Designing a small helical binder for a SnoaL-like protein

The site on this SnoaL-like domain-containing protein from Flavobacteriia posed a problem of mixed chemistry. A binder had to cover a patch rich in aromatic rings while accommodating the charged side chains and polar backbone around it.

Target sequence: MRKIGFLFHVFFFCFATFAQNEKDVEALNLLMDKWHKDATQAKFEDYFGATTDGFIFYGTAPAEKWDKKSFQTFSKPYFDSLKTWRFTPTNRVWNFSKNGKTAWFDEDLQTWMLDCRGTGVCEKSHGVWKLSYYNLNVVIENEKIQEFIKLRKY

Starting binder, 64 residues: SLSDYETEGLEWIDLAGIVIGEESTPEELEKLIKALKKANDDNKYTKIIKILEKILKRKKEAEQ

The two are predicted to dock like this:
């Protein structure tokens, strides 16, 4: 009786956990797909509304480390023009913290810089996922590393 | 192409702006230039504005 009841509780907990993670992955993919689309569609308020108050964005250059306010300031004229960048994400992979309230991911991006990798962190608060960190990186094939090193000579 | 312009000191957003400008109609590009001028209270966009104005001039001449 107790052994059967314990095994049933463990089995039910595993099913509930898998169902919750699947729902969270679905919501997170919608969040991130919409976030990129909102940039392309110049929807400033929706784009930043998807982010936490402590949101941090890293651009591709070494000094490009922006908090939310500074990133809003630098990007706003481009959003106001109604024509911005188009980043196309693929192959997004999610990982969850033990308590399920933090999720981190990486994704492939097609950009005007060609192949990039986006990496980010989302936080769940009051049942709502928001983006708290995004790092945009240009990626270089191993076969092209020697040519890239030559470009970096000072 | 980006190589046609002096881009030293521009942020990636402004570099994206050059690509956007090359792909834009003259009317779209005029909107971008106007938005950047409106926000240019400390000259942080002066360099990108000059580049975009060159692109606009070229596009208008190509229409003739």
């Amino acid at each position: 009786m107790r052994k059967i009841g314990f095994l049933f509780h463990v089995f039910f907990f595993c099913f509930a956990t898998f169902a919750q993670n699947e729902k969270d992955v679905e919501a997170l993919n919608l969040l991130m797909d919409k976030w990129h689309k909102d940039a392309t569609q110049a929807k400033f308020e929706d784009y930043f509304g998807a982010t936490t108050d402590g949101f941090i964005f890293y651009g591709t250059a070494p000094a490009e480390k922006w908090d939310k306010k500074s990133f809003q300031t630098f990007s706003k004229p481009y959003f106001d023009s109604l024509k911005t960048w188009r980043f196309t994400p693929t192959n997004r992979v999610w990982n969850f913290s033990k308590n399920g309230k933090t999720a981190w991911f990486d994704e492939d991006l097609q950009t005007w810089m060609l192949d990039c990798r986006g990496t980010g962190v989302c936080e769940k608060s009051h049942g709502v996922w928001k983006l708290s960190y995004y790092n945009l990186n240009v990626v270089i094939e191993n076969e092209k590393i020697q040519e890239f090193i030559k470009l970096r000579k000072y | 192409s980006l190589s046609d312009y002096e881009t030293e000191g521009l942020e990636w957003i402004d570099l994206a702006g050059i690509v956007i400008g090359e792909e834009s109609t003259p009317e779209e590009l005029e909107k971008l230039i106007k938005a950047l001028k409106k926000a240019n209270d400390d000259n942080k966009y002066t360099k990108i504005i000059k580049i975009l104005e060159k692109i606009l001039k070229r596009k208008k001449e190509a229409e003739q």

All structures and binding effects here were predicted, not measured, and could be wrong. In the starting model, the binder's first helix set W12 among target residues F57, W66, F71, W85, F87 and L136, while its second helix lay against target P77 and Y78. Each step mutated the current lead, initially this starting design, and was compared with it.

Step 1. With A16N, predicted binding went down sharply. The binder's alanine had rested against target W112, and the variant could not be placed on the target with confidence. Asparagine brought a larger, polar group that needs hydrogen-bond partners, but without a reliable structure the cause remained open. The mutation was dropped.

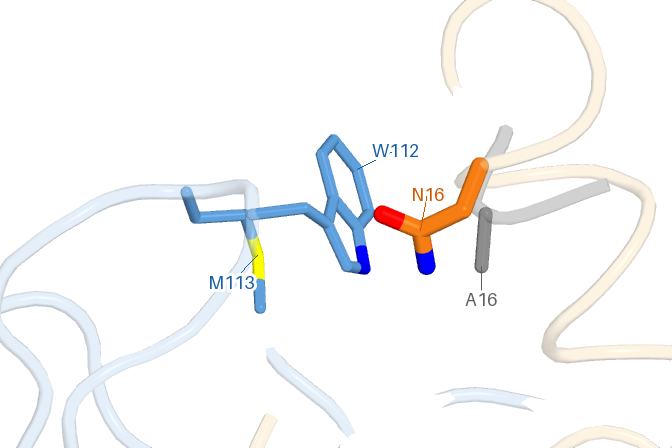
A16N near target W112 and M113, with the variant laid onto the earlier design's pose, the old side chain gray, the new one orange and target residues blue. In every panel, a dashed line is a polar contact in that particular model; the description keeps to bonds found in a majority of the models.

Step 2. Let's talk about G17D+E23Q, which badly hurt predicted binding. Binder G17 had only grazed target Y78, as E23 had target K83, and the variant had no dependable model. A carboxylate crowded against the tyrosine ring may have been costly, but the two effects could not be separated. Neither mutation was kept.

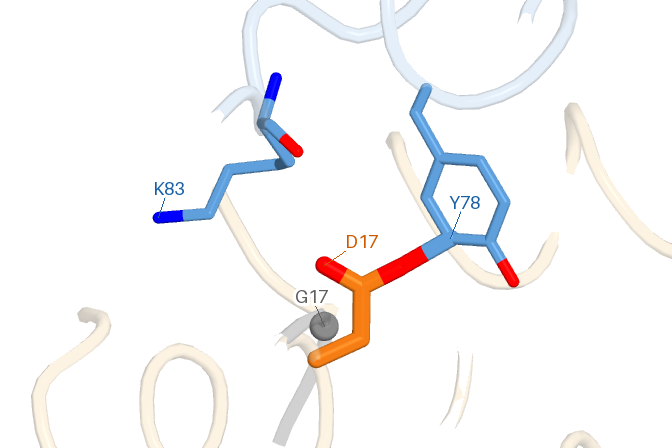
G17D with target Y78 and K83.

Step 3. The A16M+Y45I change seemed to hurt in the prediction. Binder A16 had touched target W112, while Y45 had lain against target P77 and hydrogen-bonded to the backbone of T73 and F74. Both replacements were hydrophobic but differently shaped, and with the variant's placement uncertain, neither could be singled out. The current lead stood.

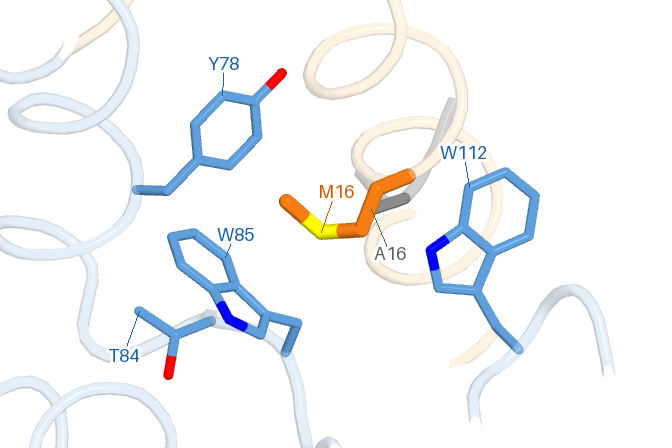
A16M with target Y78, T84, W85 and W112.

Step 4. Consider I13L, which left predicted affinity about the same. Leucine retained isoleucine's contacts with target F74, S75 and Y78 and also reached W85, while binder K44 met target F74. This aromatic pocket apparently accepted either shape of an equally large hydrophobic side chain. Isoleucine stayed.

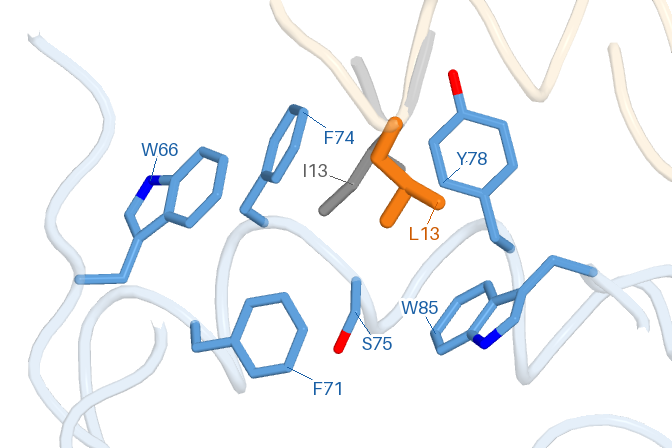
I13L among target W66, F71, F74, S75, Y78 and W85.

Step 5. With E28K, predicted binding went down. The binder's glutamate had formed a salt bridge with target K83, and the variant gave no trustworthy pose. Reversing the charge probably replaced an attraction with repulsion between two lysines. The mutation was discarded.

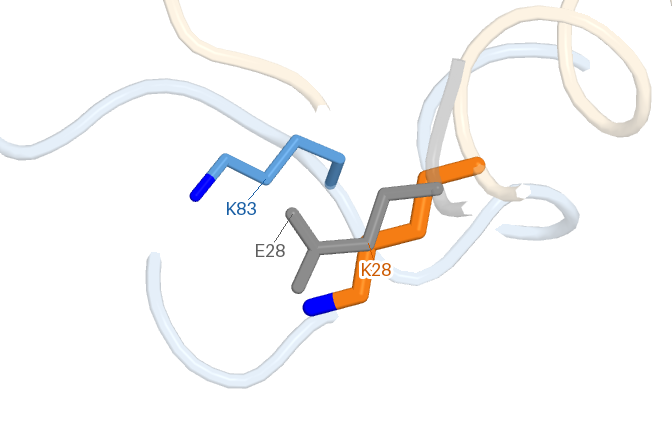
E28K beside target K83.

Step 6. Turning to L36V, predicted binding hardly changed. The shorter valine held on to target P77 but lost Y78, while binder E11 and K44 picked up contacts with target E64 and F74, respectively. The lost contact was perhaps dispensable, or offset by these others. The current lead kept leucine.

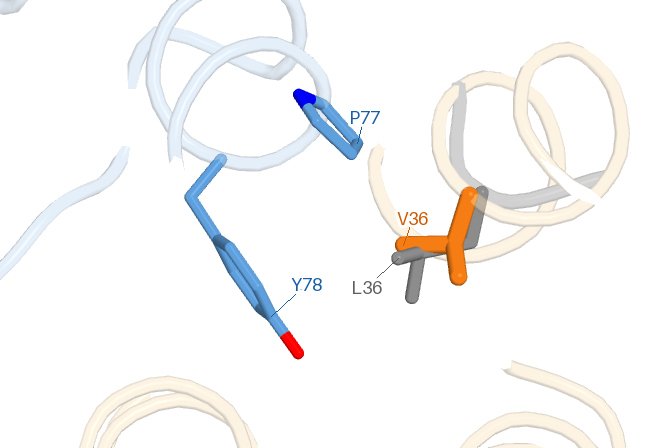
L36V with target P77 and Y78.

Step 7. The E28D change appeared to weaken predicted binding, and no reliable complex emerged. Aspartate preserved the charge that had paired with target K83 but was one methylene shorter. Together with step 5, this suggested that the salt bridge needed both negative charge and sufficient reach. Glutamate remained.

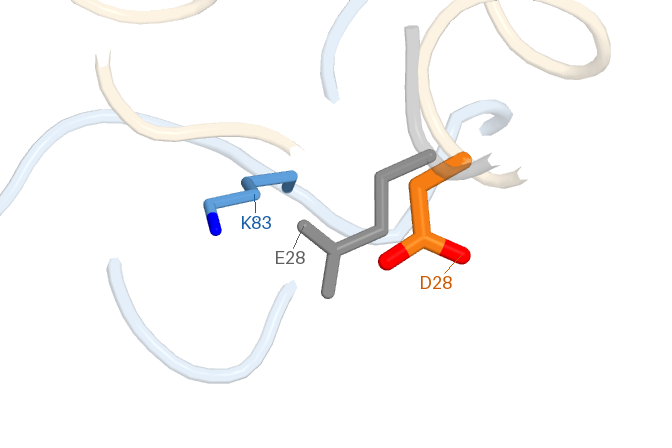
E28D near target K83, with the variant laid onto the earlier design's pose.

Step 8. Consider A16V+L36M, which lowered predicted affinity. Binder A16 had contacted target W112, and L36 had covered target P77 and Y78, but the new contacts could not be established. Valine's branched side chain suits helices less well than alanine's, although the methionine could equally have been responsible. Both were set aside.

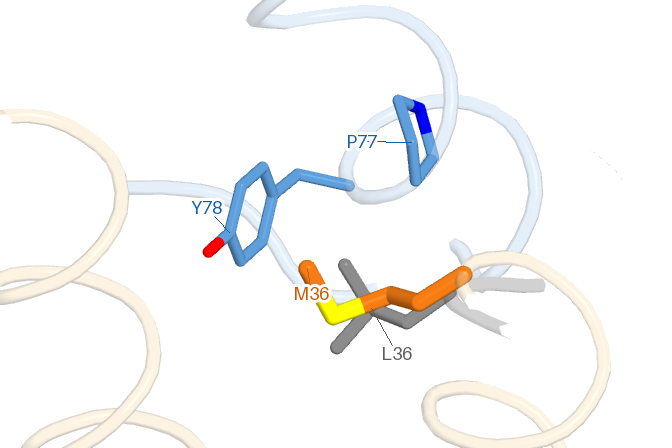
L36M with target P77 and Y78.

Step 9. With E23F, predicted binding fell. Binder E23 had only brushed target K83, and the variant's position was uncertain, so the contacts did not explain the loss. Trading a charged group for a probably exposed ring may have been unfavorable in itself. The mutation was not kept.

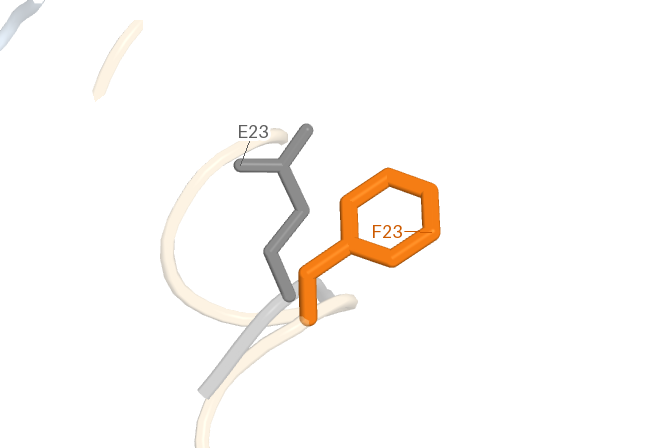
E23F, with no target residue close enough to be drawn.

Step 10. Let's look at G17A, which made little difference to predicted binding. The added methyl settled against target Y78, which glycine had scarcely reached. Binder S24 gained a hydrogen bond to target K83 and E11 touched target E64, but binder I13 and I20 lost target S75 and T84, respectively. Gains and losses may have cancelled, and glycine stayed.

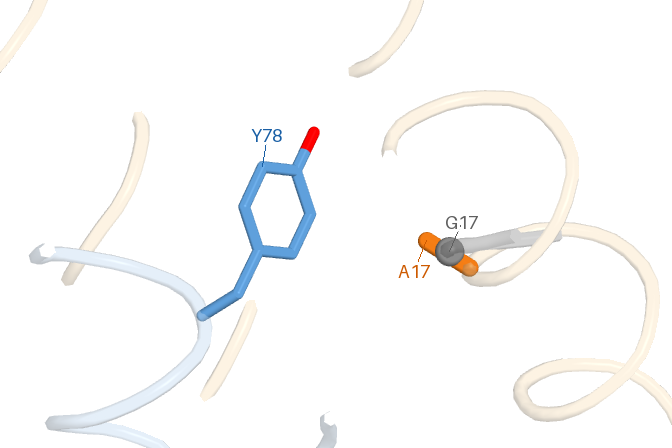
G17A beside target Y78.

Step 11. The E11T change seemed to help predicted binding greatly. The binder's glutamate had touched target W66 but sat close to another negative charge, target E64. Neutral threonine kept W66 and added F74, while binder I13 exchanged target S75 for W66. Relief of charge repulsion was the likely reason, perhaps aided by a compact side chain fitting against the rings. This variant became the current lead.

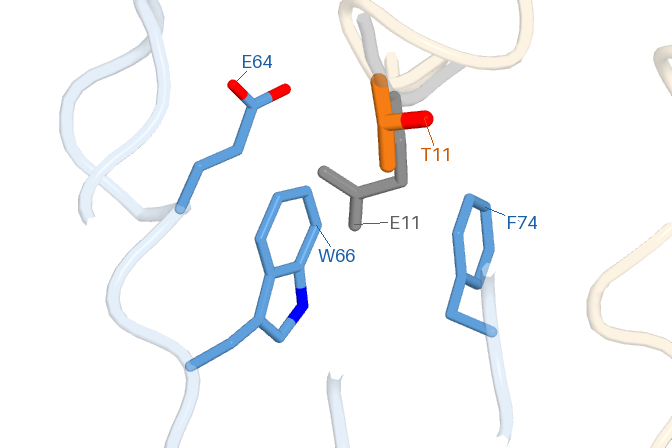
E11T with target E64, W66 and F74.

Step 12. Consider D14T+A16P, which lowered predicted affinity greatly and left no credible pose. Binder D14 had touched target F74 and hydrogen-bonded to Y78, while A16 had met target W112. Proline lacks the backbone NH a helix needs, and threonine may have missed the tyrosine hydroxyl, so either could have done the damage. Both were rejected.

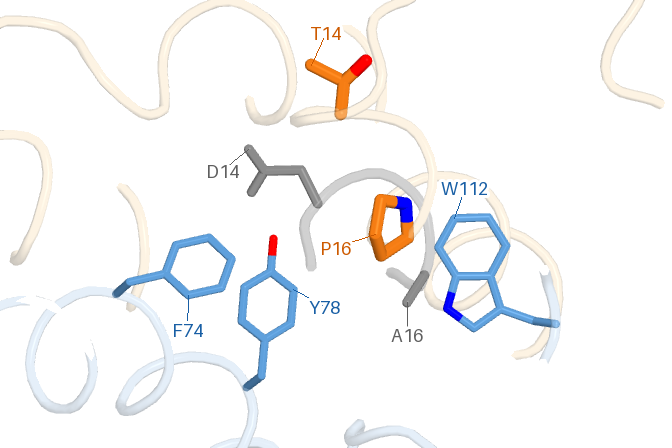
D14T+A16P with target F74, Y78 and W112.

Step 13. With A35N+Y45H, predicted binding went up. Asparagine kept alanine's contact with target P77 and added a hydrogen bond to S81. Histidine still touched target F74 but gave up tyrosine's contact with P77 and its hydrogen bond to the F74 backbone. Elsewhere, binder S24 hydrogen-bonded to target K83, T11 met target E64, and I20 lost target T84. The new polar contacts may have outweighed the losses, though neither mutation was tested alone. Both entered the current lead.

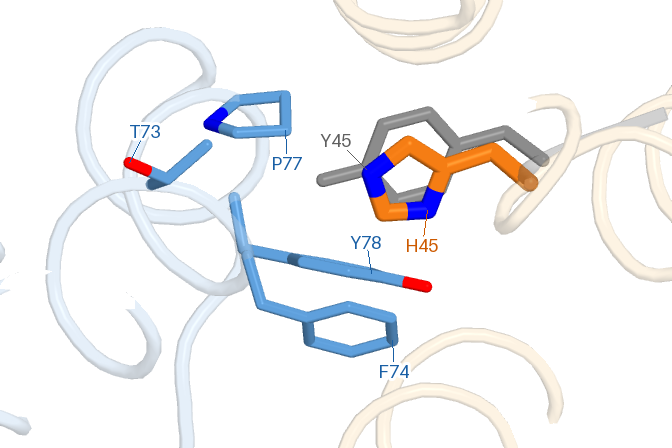
Y45H with target T73, F74, P77 and Y78.

Step 14. Let's talk about A16N+I20Q, which helped predicted binding. Where alanine had simply touched target W112, asparagine lay against W85 and W112 and hydrogen-bonded to both W112 and the T84 backbone. Glutamine only skimmed target K83 and T84, whereas isoleucine had rested on K83. A16N alone had fared very poorly in step 1, so its effect apparently depended on context: I20Q, the mutations adopted since, or both may have let the amide find partners. The pair was carried forward.

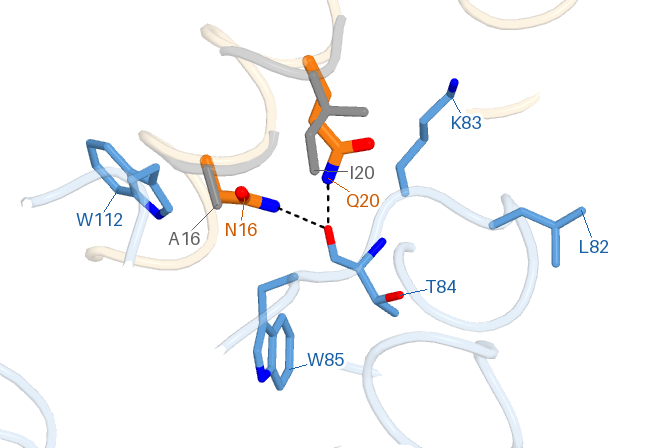
A16N+I20Q with target L82, K83, T84, W85 and W112.

Step 15. The L15A change seemed to hurt predicted binding severely. Alanine still touched target W112, but binder V19, one helical turn away, no longer did. Leucine's bulk probably covered more of the indole ring and helped hold this face of the helix against it. Leucine was retained.

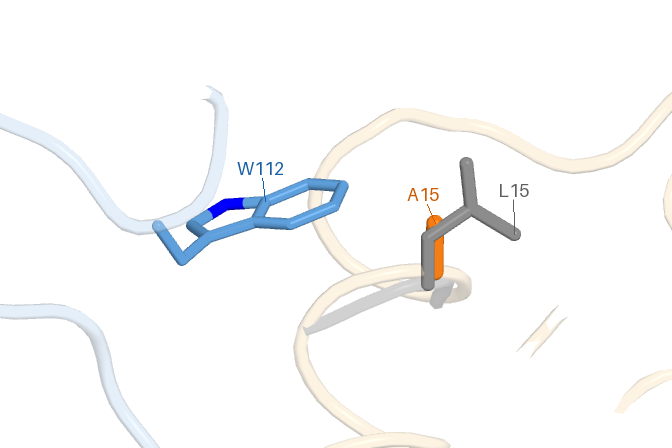
L15A beside target W112.

Step 16. Consider I13V+L32P, which lowered predicted affinity steeply. Valine kept target F74, Y78 and W85 but lost W66 and F71. Proline kept target S81 and K83 but lost Y78. Binder D14 also lost its contact with target F74, and E28 its salt bridge to target K83. An underfilled pocket and a distorted second helix were both plausible causes. Neither mutation was adopted.

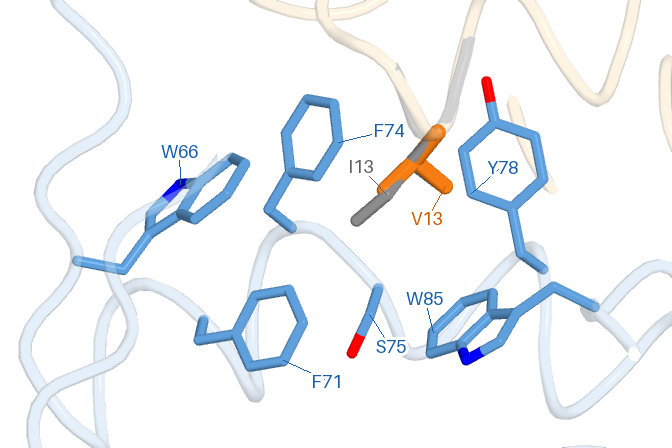
I13V among target W66, F71, F74, S75, Y78 and W85.

The best design overall came from step 14 and carried E11T+A16N+I20Q+A35N+Y45H. It was predicted to bind far better than the start, with a confidently modelled interface.

Final binder: SLSDYETEGLTWIDLNGIVQGEESTPEELEKLIKNLKKANDDNKHTKIIKILEKILKRKKEAEQ

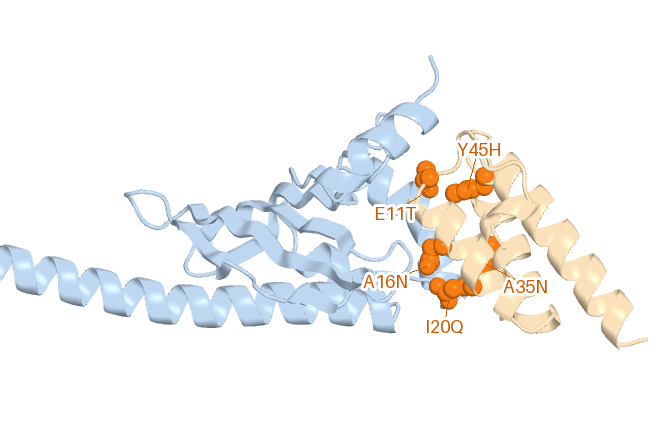
The final complex, with the target pale blue, the binder pale orange and side chains that differ from the start shown as orange spheres.

For this target, the predictions favored a substantial hydrophobic core. Binder W12, never varied, sat among target F57, W66, W85, F87, M113 and L136, with a backbone hydrogen bond to E64. Binder position 13 accepted isoleucine or leucine against the neighboring rings, and position 15 preferred leucine to alanine on target W112. On the second helix, binder L32 and L36 covered target Y78, although valine was tolerated at 36.

Around that core, the models favored well-matched polar groups: neutral threonine at binder position 11 near target E64, and full-length glutamate at 28 opposite target K83. Binder D14 retained its hydrogen bond to target Y78. Asparagines at binder positions 16 and 35 reached target T84 and W112, and S81, respectively, but were favored only in combinations, with Q20 and H45.

The predictions argued against a negative charge facing target E64, a reversed or shortened partner for target K83, trimming binder L15, and phenylalanine at binder position 23. Helix prolines also looked best avoided, though they were only tried alongside other mutations. Binder position 16 called for particular care, since the same asparagine was disfavored in one setting and part of an improvement in another.